The target is the TrpR-related protein YerC/YecD from unclassified Bacillota.

Target sequence: MDDKYLMLYEAFLTCESQDEIRVFLEDVCTYKEIEAMADRLWVARLLSAGYTYEHIEKMTSISSATISRVNRCLIKGNGGYRNVLEKSGTK

Starting nanobody, numbered sequentially along the chain: QVQLVESGGGLVQSGDSLRLSCTASGRISSFLSMGWYRQAPGKRRELVADILSNGITVYADSVKGRFTISRDNTKDTVYLQMNSLKPEDTAVYYCNAIGLRTRTFYWGKGTQVTVSS

Computed backbone of the complex, before any changes:
Amino acid sequence: MDDKYLMLYEAFLTCESQDEIRVFLEDVCTYKEIEAMADRLWVARLLSAGYTYEHIEKMTSISSATISRVNRCLIKGNGGYRNVLEKSGTK
Amino acid sequence: QVQLVESGGGLVQSGDSLRLSCTASGRISSFLSMGWYRQAPGKRRELVADILSNGITVYADSVKGRFTISRDNTKDTVYLQMNSLKPEDTAVYYCNAIGLRTRTFYWGKGTQVTVSS
């Protein structure tokens, strides 16, 4: 396991507020990278709520290619979207 | 805190019409969308119709041509006109809204629609 990835994961765990996460992401990522992550999470939430690809496209202007990739990760991925969406509803 | 209040449900016969209303405690302009879901016994809750802040409407395939969603911004109310009702439309209908800034899903308590043959 590469230590640089563990250091990244540990850095996120060190953040204790939304403001700390925002500032860290703004230093580490471009605006486009942050926007893409935010868009993908939003798409995952809409898909989980039963919205169709067409509905999401009309609501967000996010491409069908992105929506399809997010859906594949929801169904056959590592559970990252499902875990986060479930916890945000329970805590 | 947002409250959504549904009205207009009831018992009707196949082929009849019903009009559901959902009034928001806050201004409609503070939502990305407002719409309707339904849940029949033993089934998952499904999207029926949605109206976006820009006026675009979306419908489930099963209701296209029969149901019409609309809104009145002056009354902060969304309507679902349900025509040509079928027994398979029987369900609890829930009003739903998505906060524009919060991206939070808000739900009403639901109103029962029962369609007899």

The structures and effects on binding described here are a prediction model's presumably reasonable guesses, and none has been measured.

## Step 1: Paired changes in CDR2 and CDR3

The starting nanobody has no reliable pose, and so no known contacts. It receives Thr57Ala and Val58Asp in CDR2, plus Arg103Tyr and Phe105Trp in CDR3. The variant comes out behind in the prediction. Its placement is also uncertain, so contacts cannot explain why.

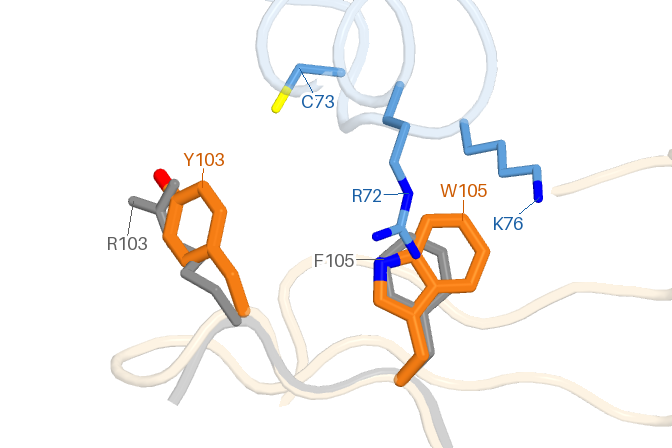
Phe105Trp and Arg103Tyr near the target's Arg72, Cys73 and Lys76, with the old binder laid onto the new pose (old side chains gray, new ones orange, target residues blue). Dashes in these pictures mark polar contacts in a single prediction; the discussion ignores those that don't recur across predictions.

## Step 2: Proline, arginine and glycine

Leu52Pro and Ile56Arg in CDR2 join Phe105Gly, again at positions with no established partners. Predicted affinity is lower. There is still no trustworthy pose to interpret, and the starting sequence stays.

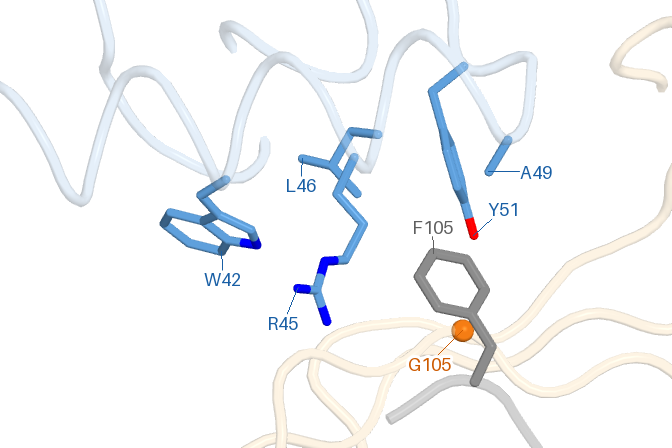
Phe105Gly beside the target's Trp42, Arg45, Leu46, Ala49 and Tyr51.

## Step 3: Proline at 50

Asp50Pro replaces a CDR2 residue whose contacts are unknown. It is predicted to improve binding greatly, giving a new current lead. A confident pose appears, with Pro50 against the target's Tyr51 and His55. A small nonpolar ring probably suits these aromatic neighbors better than a charge that is costly to bury.

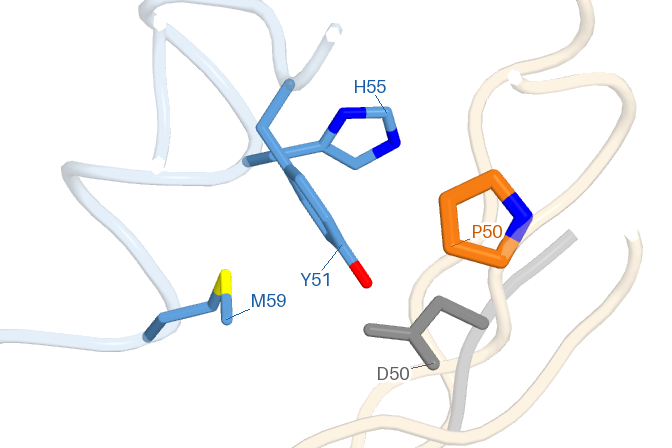
Asp50Pro with the target's Tyr51, His55 and Met59.

## Step 4: Changes in all three loops

The mutations are Ser33Asn in CDR1, Pro50Arg, Ile56Met and, in CDR3, Asn96Lys. In the current lead, Ser33 hydrogen-bonds to the target's Tyr51, which Pro50 also touches and Asn96 grazes, while Ile56 rests on the target's Lys58.

The set is predicted to be strongly deleterious, and the pose becomes unreliable. Two long cations may crowd the target's Tyr51, though no mutation is isolated.

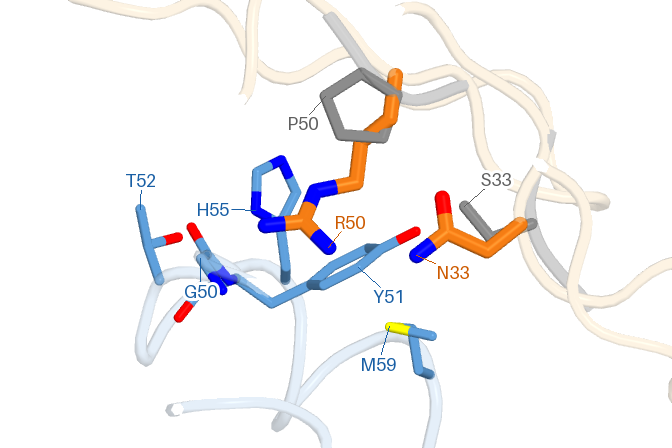
Pro50Arg and Ser33Asn laid onto the earlier pose, near the target's Tyr51, His55 and Met59.

## Step 5: Mostly CDR2

Ile56Glu, Thr57Ser, Val58Phe and Thr102Ser come together. Besides Ile56's contact with the target's Lys58, Val58 touches the target's Glu54 and His55, with a backbone hydrogen bond to the latter. Neither threonine has a lasting partner.

Predicted affinity is higher, and all four are carried forward. Glu56 forms a salt bridge with the target's Lys58, and Phe58 lies against its His55. A few nearby contacts loosen, but the binder's Leu32 reaches the target's Trp42, and Arg103 gains a salt bridge to the target's Asp39 and a hydrogen bond to its Ala38 backbone. The new charge pairs plausibly contribute.

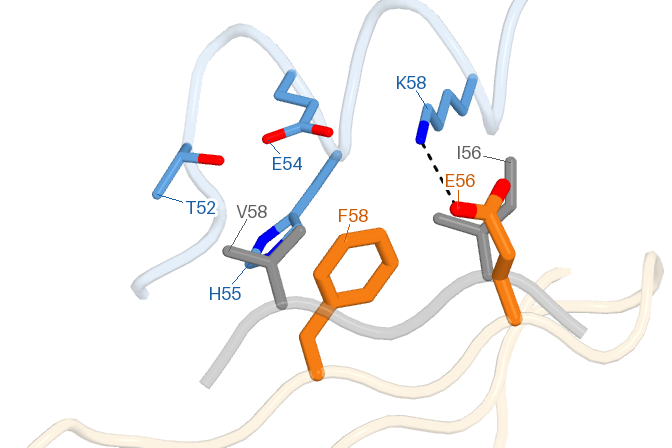
Val58Phe and Ile56Glu with the target's Glu54, His55 and Lys58.

## Step 6: Three nonpolar swaps

Leu32Ile, Leu52Ala and Phe105Leu alter a hydrophobic face. Leu32 touches the target's Trp42 and Met59, Leu52 shares that methionine, and Phe105 nestles among the target's Trp42, Arg45, Leu46 and Ala49.

This variant falls far behind in the prediction. Ile32 keeps only the target's Met59, Leu105 only its Arg45, and Ala52 has no stable contact. The combined loss of packing is the likely cause.

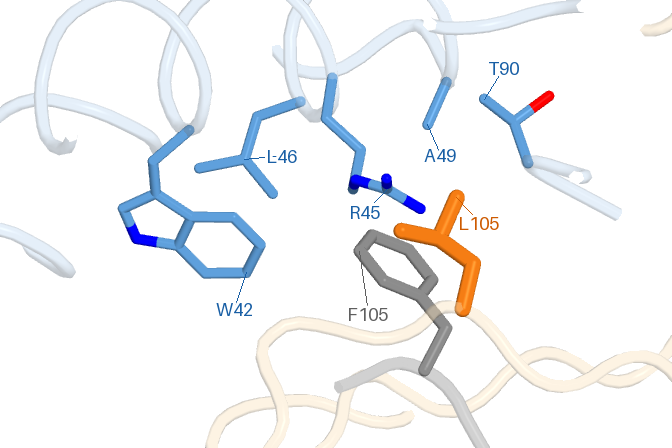
Phe105Leu among the target's Trp42, Arg45, Leu46 and Ala49.

## Step 7: Arginine at 104

Thr104Arg changes a CDR3 residue with no regular target contact. It is predicted to be neutral, and the current lead stays. The arginine finds no steady partner either, which probably explains the tolerance.

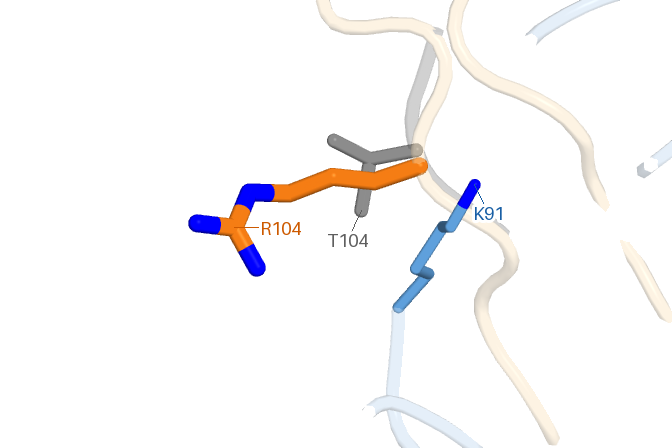
Thr104Arg near the target's Lys91.

## Step 8: Leucine at 103

Arg103Leu replaces the side chain that bonds to the target's Asp39 and Ala38 backbone while leaning on its Trp42. The mutation is predicted to impair binding. Leucine still touches that tryptophan but cannot make either polar bond, and the binder's Leu32 loses the same ring. Nonpolar contact alone seems insufficient here.

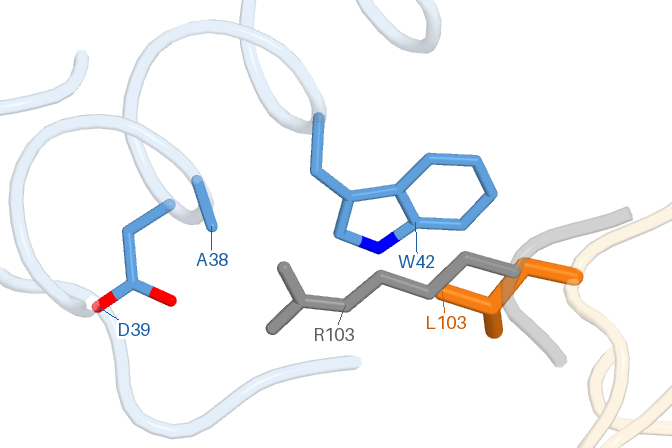
Arg103Leu with the target's Ala38, Asp39 and Trp42.

## Step 9: Positions 58, 103 and 105

Phe58Asp replaces the ring on the target's His55. Arg103Tyr and Phe105Gly change the residues that flank its Trp42.

Predicted affinity is much lower. The pose shifts: Tyr103 moves to the target's Arg45, Ser48, Leu85 and Glu86, and Gly105 only brushes that arginine. Asp58 takes over Glu56's salt bridge to the target's Lys58. These new contacts apparently cannot replace the original CDR3 grip.

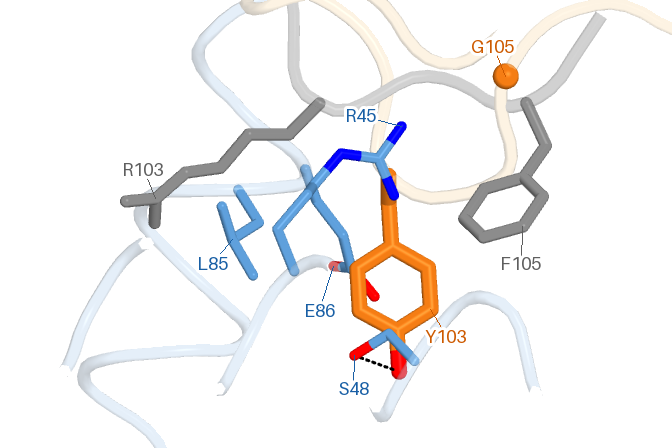
Arg103Tyr and Phe105Gly near the target's Arg45, Ser48, Leu85 and Glu86, with the old binder laid onto the new pose.

## Step 10: Alanine at 103

Arg103Ala trims the partner of the target's Ala38, Asp39 and Trp42 to a methyl group. It comes out behind in the prediction. Like leucine, alanine keeps only the tryptophan contact, suggesting that arginine's value lies in its charged, hydrogen-bonding tip.

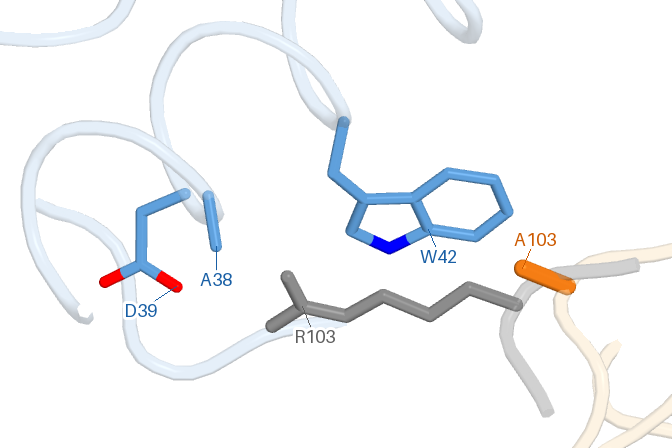
Arg103Ala with the target's Ala38, Asp39 and Trp42.

## Step 11: Four polar residues

Pro50Lys and Phe58Asp change residues touching the target's Tyr51 and His55, respectively, while Arg103Asn and Phe105Ser change those around its Trp42. Together they are predicted to impair binding severely. No dependable pose remains, probably because both loops lose their packing at once.

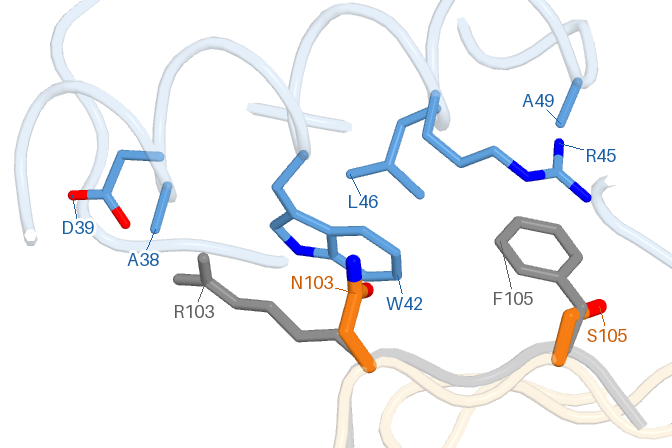
Arg103Asn and Phe105Ser laid onto the earlier pose, near the target's Asp39, Trp42, Arg45 and Leu46.

## Step 12: Tryptophan at 105

Phe105Trp enlarges the ring sitting among the target's Trp42, Arg45, Leu46 and Ala49. Predicted affinity is lower. Tryptophan touches the same residues, but the binder's framework Tyr37 loses a hydrogen bond to the target's Ala49 backbone. The extra bulk may nudge the two proteins out of their best fit.

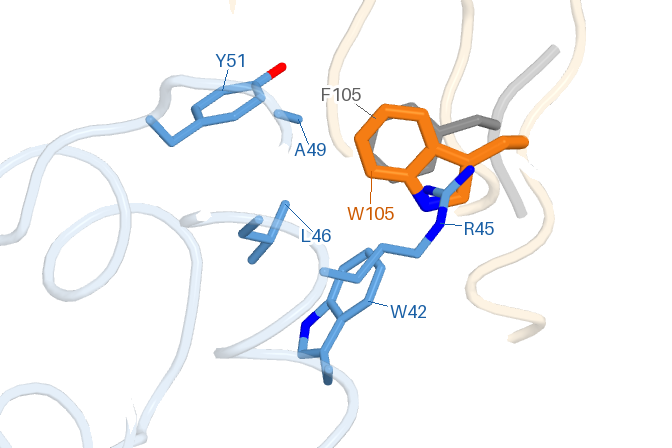
Phe105Trp among the target's Trp42, Arg45, Leu46 and Ala49.

## Step 13: Rearranging the aromatics

Leu32Phe, Phe58Tyr, Arg103Tyr and Phe105Met are combined. Phe58 currently rests on the target's His55, and the other three all touch its Trp42.

The combination is predicted to be highly deleterious. Tyr58 holds its contact, but Phe32 loses the target's Trp42, Tyr103 makes neither of arginine's polar bonds, and Met105 reaches only the target's Ala49. These losses probably add up.

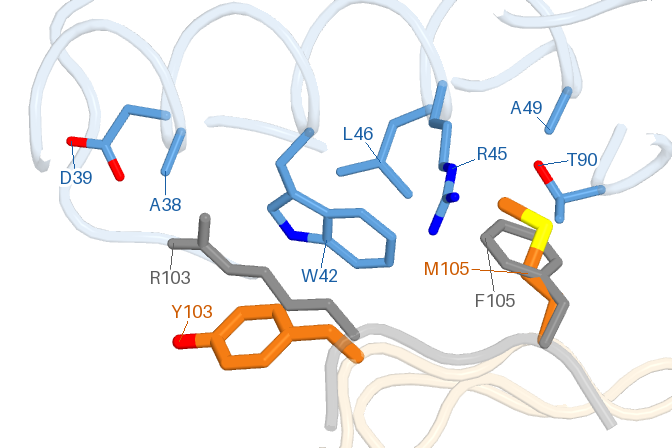
Phe105Met and Arg103Tyr near the target's Asp39, Trp42, Arg45 and Ala49.

## Step 14: Valine, aspartate and two tyrosines

This step brings Leu32Val, Pro50Asp, Glu56Tyr and Phe105Tyr. Leu32 and Phe105 touch the target's Trp42, Pro50 its Tyr51, and Glu56 its Lys58.

The variant lands far behind in the prediction. Asp50 hydrogen-bonds to the target's His55, so aspartate can be accommodated there. However, position 56 loses its salt bridge, Tyr105 retains only the target's Arg45, and the binder's Val32 and Ile98 miss the target's Trp42. Weaker packing and charge pairing may share the blame.

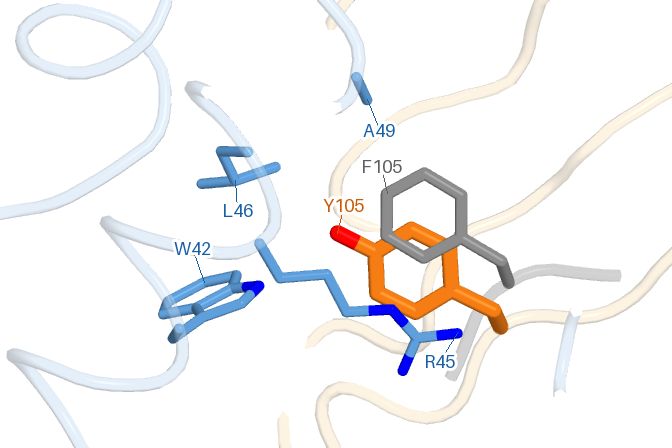
Phe105Tyr with the target's Trp42, Arg45, Leu46 and Ala49.

## Step 15: CDR1 and position 104

Leu32Ala and Ser33Asp accompany Thr104Arg. Leu32 touches the target's Trp42 and Met59, Ser33 hydrogen-bonds to its Tyr51, and Thr104 has no steady partner.

The trio is predicted to be beneficial and becomes the current lead. Asp33 hydrogen-bonds to both Tyr51 and His55 of the target, and the binder's Pro50 and Leu52 also settle against that histidine. Ala32 keeps only the target's Met59, and the binder's Tyr37 loses its bond to the target's Ala49. Arg104 merely skims the target's Trp42 and was predicted neutral alone, so the CDR1 pair is the likelier source of the gain.

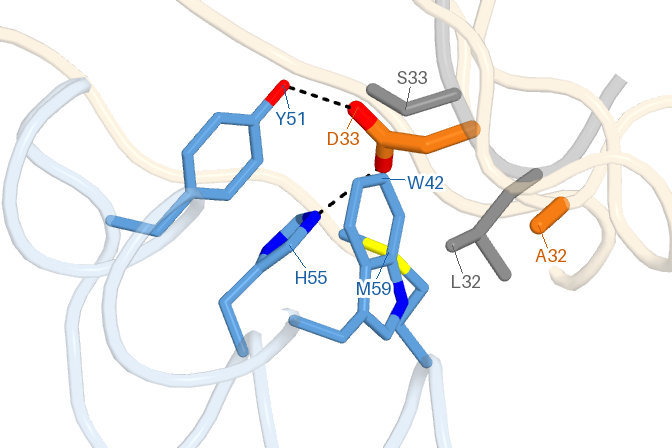
Ser33Asp and Leu32Ala with the target's Trp42, Tyr51, His55 and Met59.

## Step 16: Positions 33, 58 and 105

Asp33Phe, Phe58Gly and Phe105Gln come next. Asp33 bonds to the target's Tyr51 and His55, Phe58 now covers both and Thr52, and Phe105 occupies the patch by the target's Trp42.

Predicted affinity drops sharply. In a shifted pose, Phe33 finds the target's Leu46, Tyr51, Met59 and Thr60, but Gly58 loses steady contact and Gln105 keeps only the target's Arg45. One new ring apparently cannot offset two lost rings and the aspartate's hydrogen bonds.

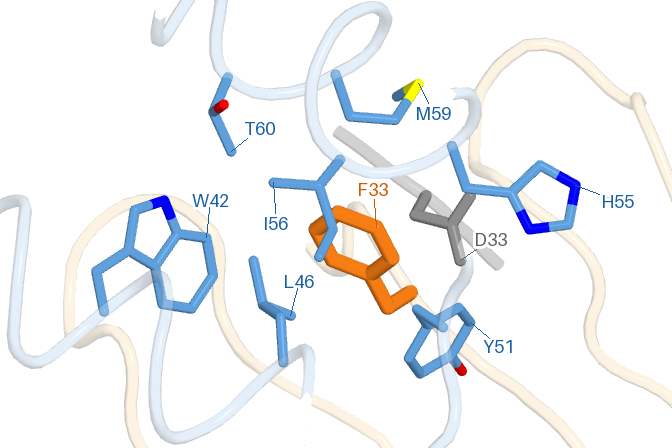
Asp33Phe among the target's Leu46, Tyr51, His55, Met59 and Thr60.

## Step 17: Including position 98

Asp33Val, Phe58Leu and Phe105Asp revisit those same contacts, while Ile98Pro changes a CDR3 residue touching the target's Trp42, Tyr51 and Met59. The set is predicted to impair binding greatly and is not kept. No reliable pose survives, perhaps because so many central contacts change together.

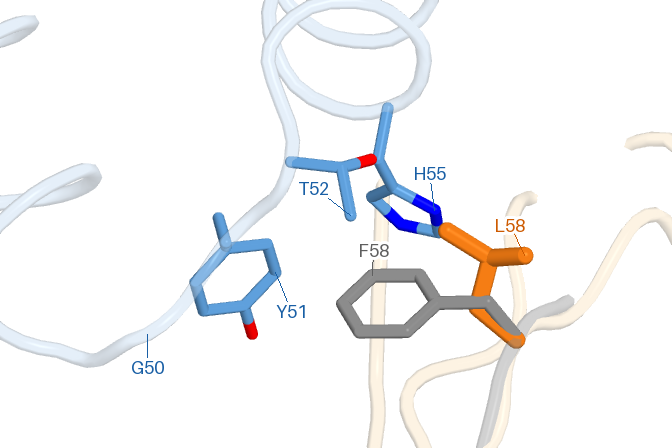
Phe58Leu laid onto the earlier pose, near the target's Gly50, Tyr51, Thr52 and His55.

## What this target wants

The best design comes from step 15 and is far ahead of the start in the prediction. It carries Leu32Ala, Ser33Asp, Asp50Pro, Ile56Glu, Thr57Ser, Val58Phe, Thr102Ser and Thr104Arg.

Final sequence: QVQLVESGGGLVQSGDSLRLSCTASGRISSFADMGWYRQAPGKRRELVAPILSNGESFYADSVKGRFTISRDNTKDTVYLQMNSLKPEDTAVYYCNAIGLRSRRFYWGKGTQVTVSS

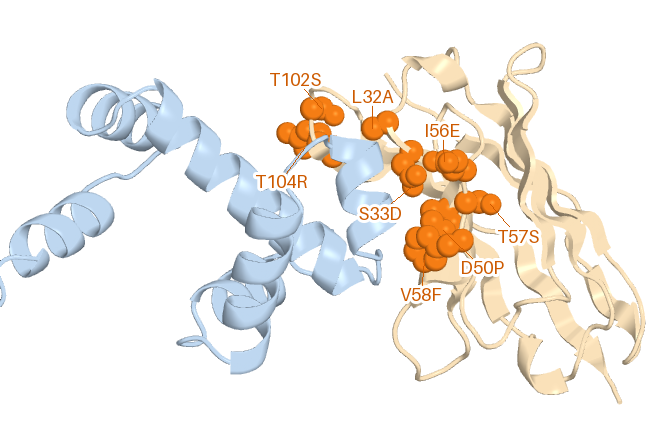
The final complex, with the target pale blue, the binder pale orange and side chains that differ from the start as orange spheres.

Around the target's Tyr51, His55 and Met59, the predictions favor close nonpolar packing from the binder's Pro50, Leu52, Phe58 and Ile98, supported by framework Tyr37 and Leu47. A small residue at 32 and a hydrogen-bonding aspartate at 33 complete this patch. Only the proline's benefit was tested alone.

They also favor phenylalanine at binder position 105, among the target's Trp42, Arg45, Leu46 and Ala49, and opposite charges at the edges: Arg103 for the target's Asp39 and, less certainly, Glu56 for its Lys58. Binder positions 57, 102 and 104 contribute little direct contact.

The predictions argue against removing the charged tip at 103 or enlarging 105 to tryptophan. Every other replacement at 105, and long cations at 50, also fared poorly, though always alongside other mutations.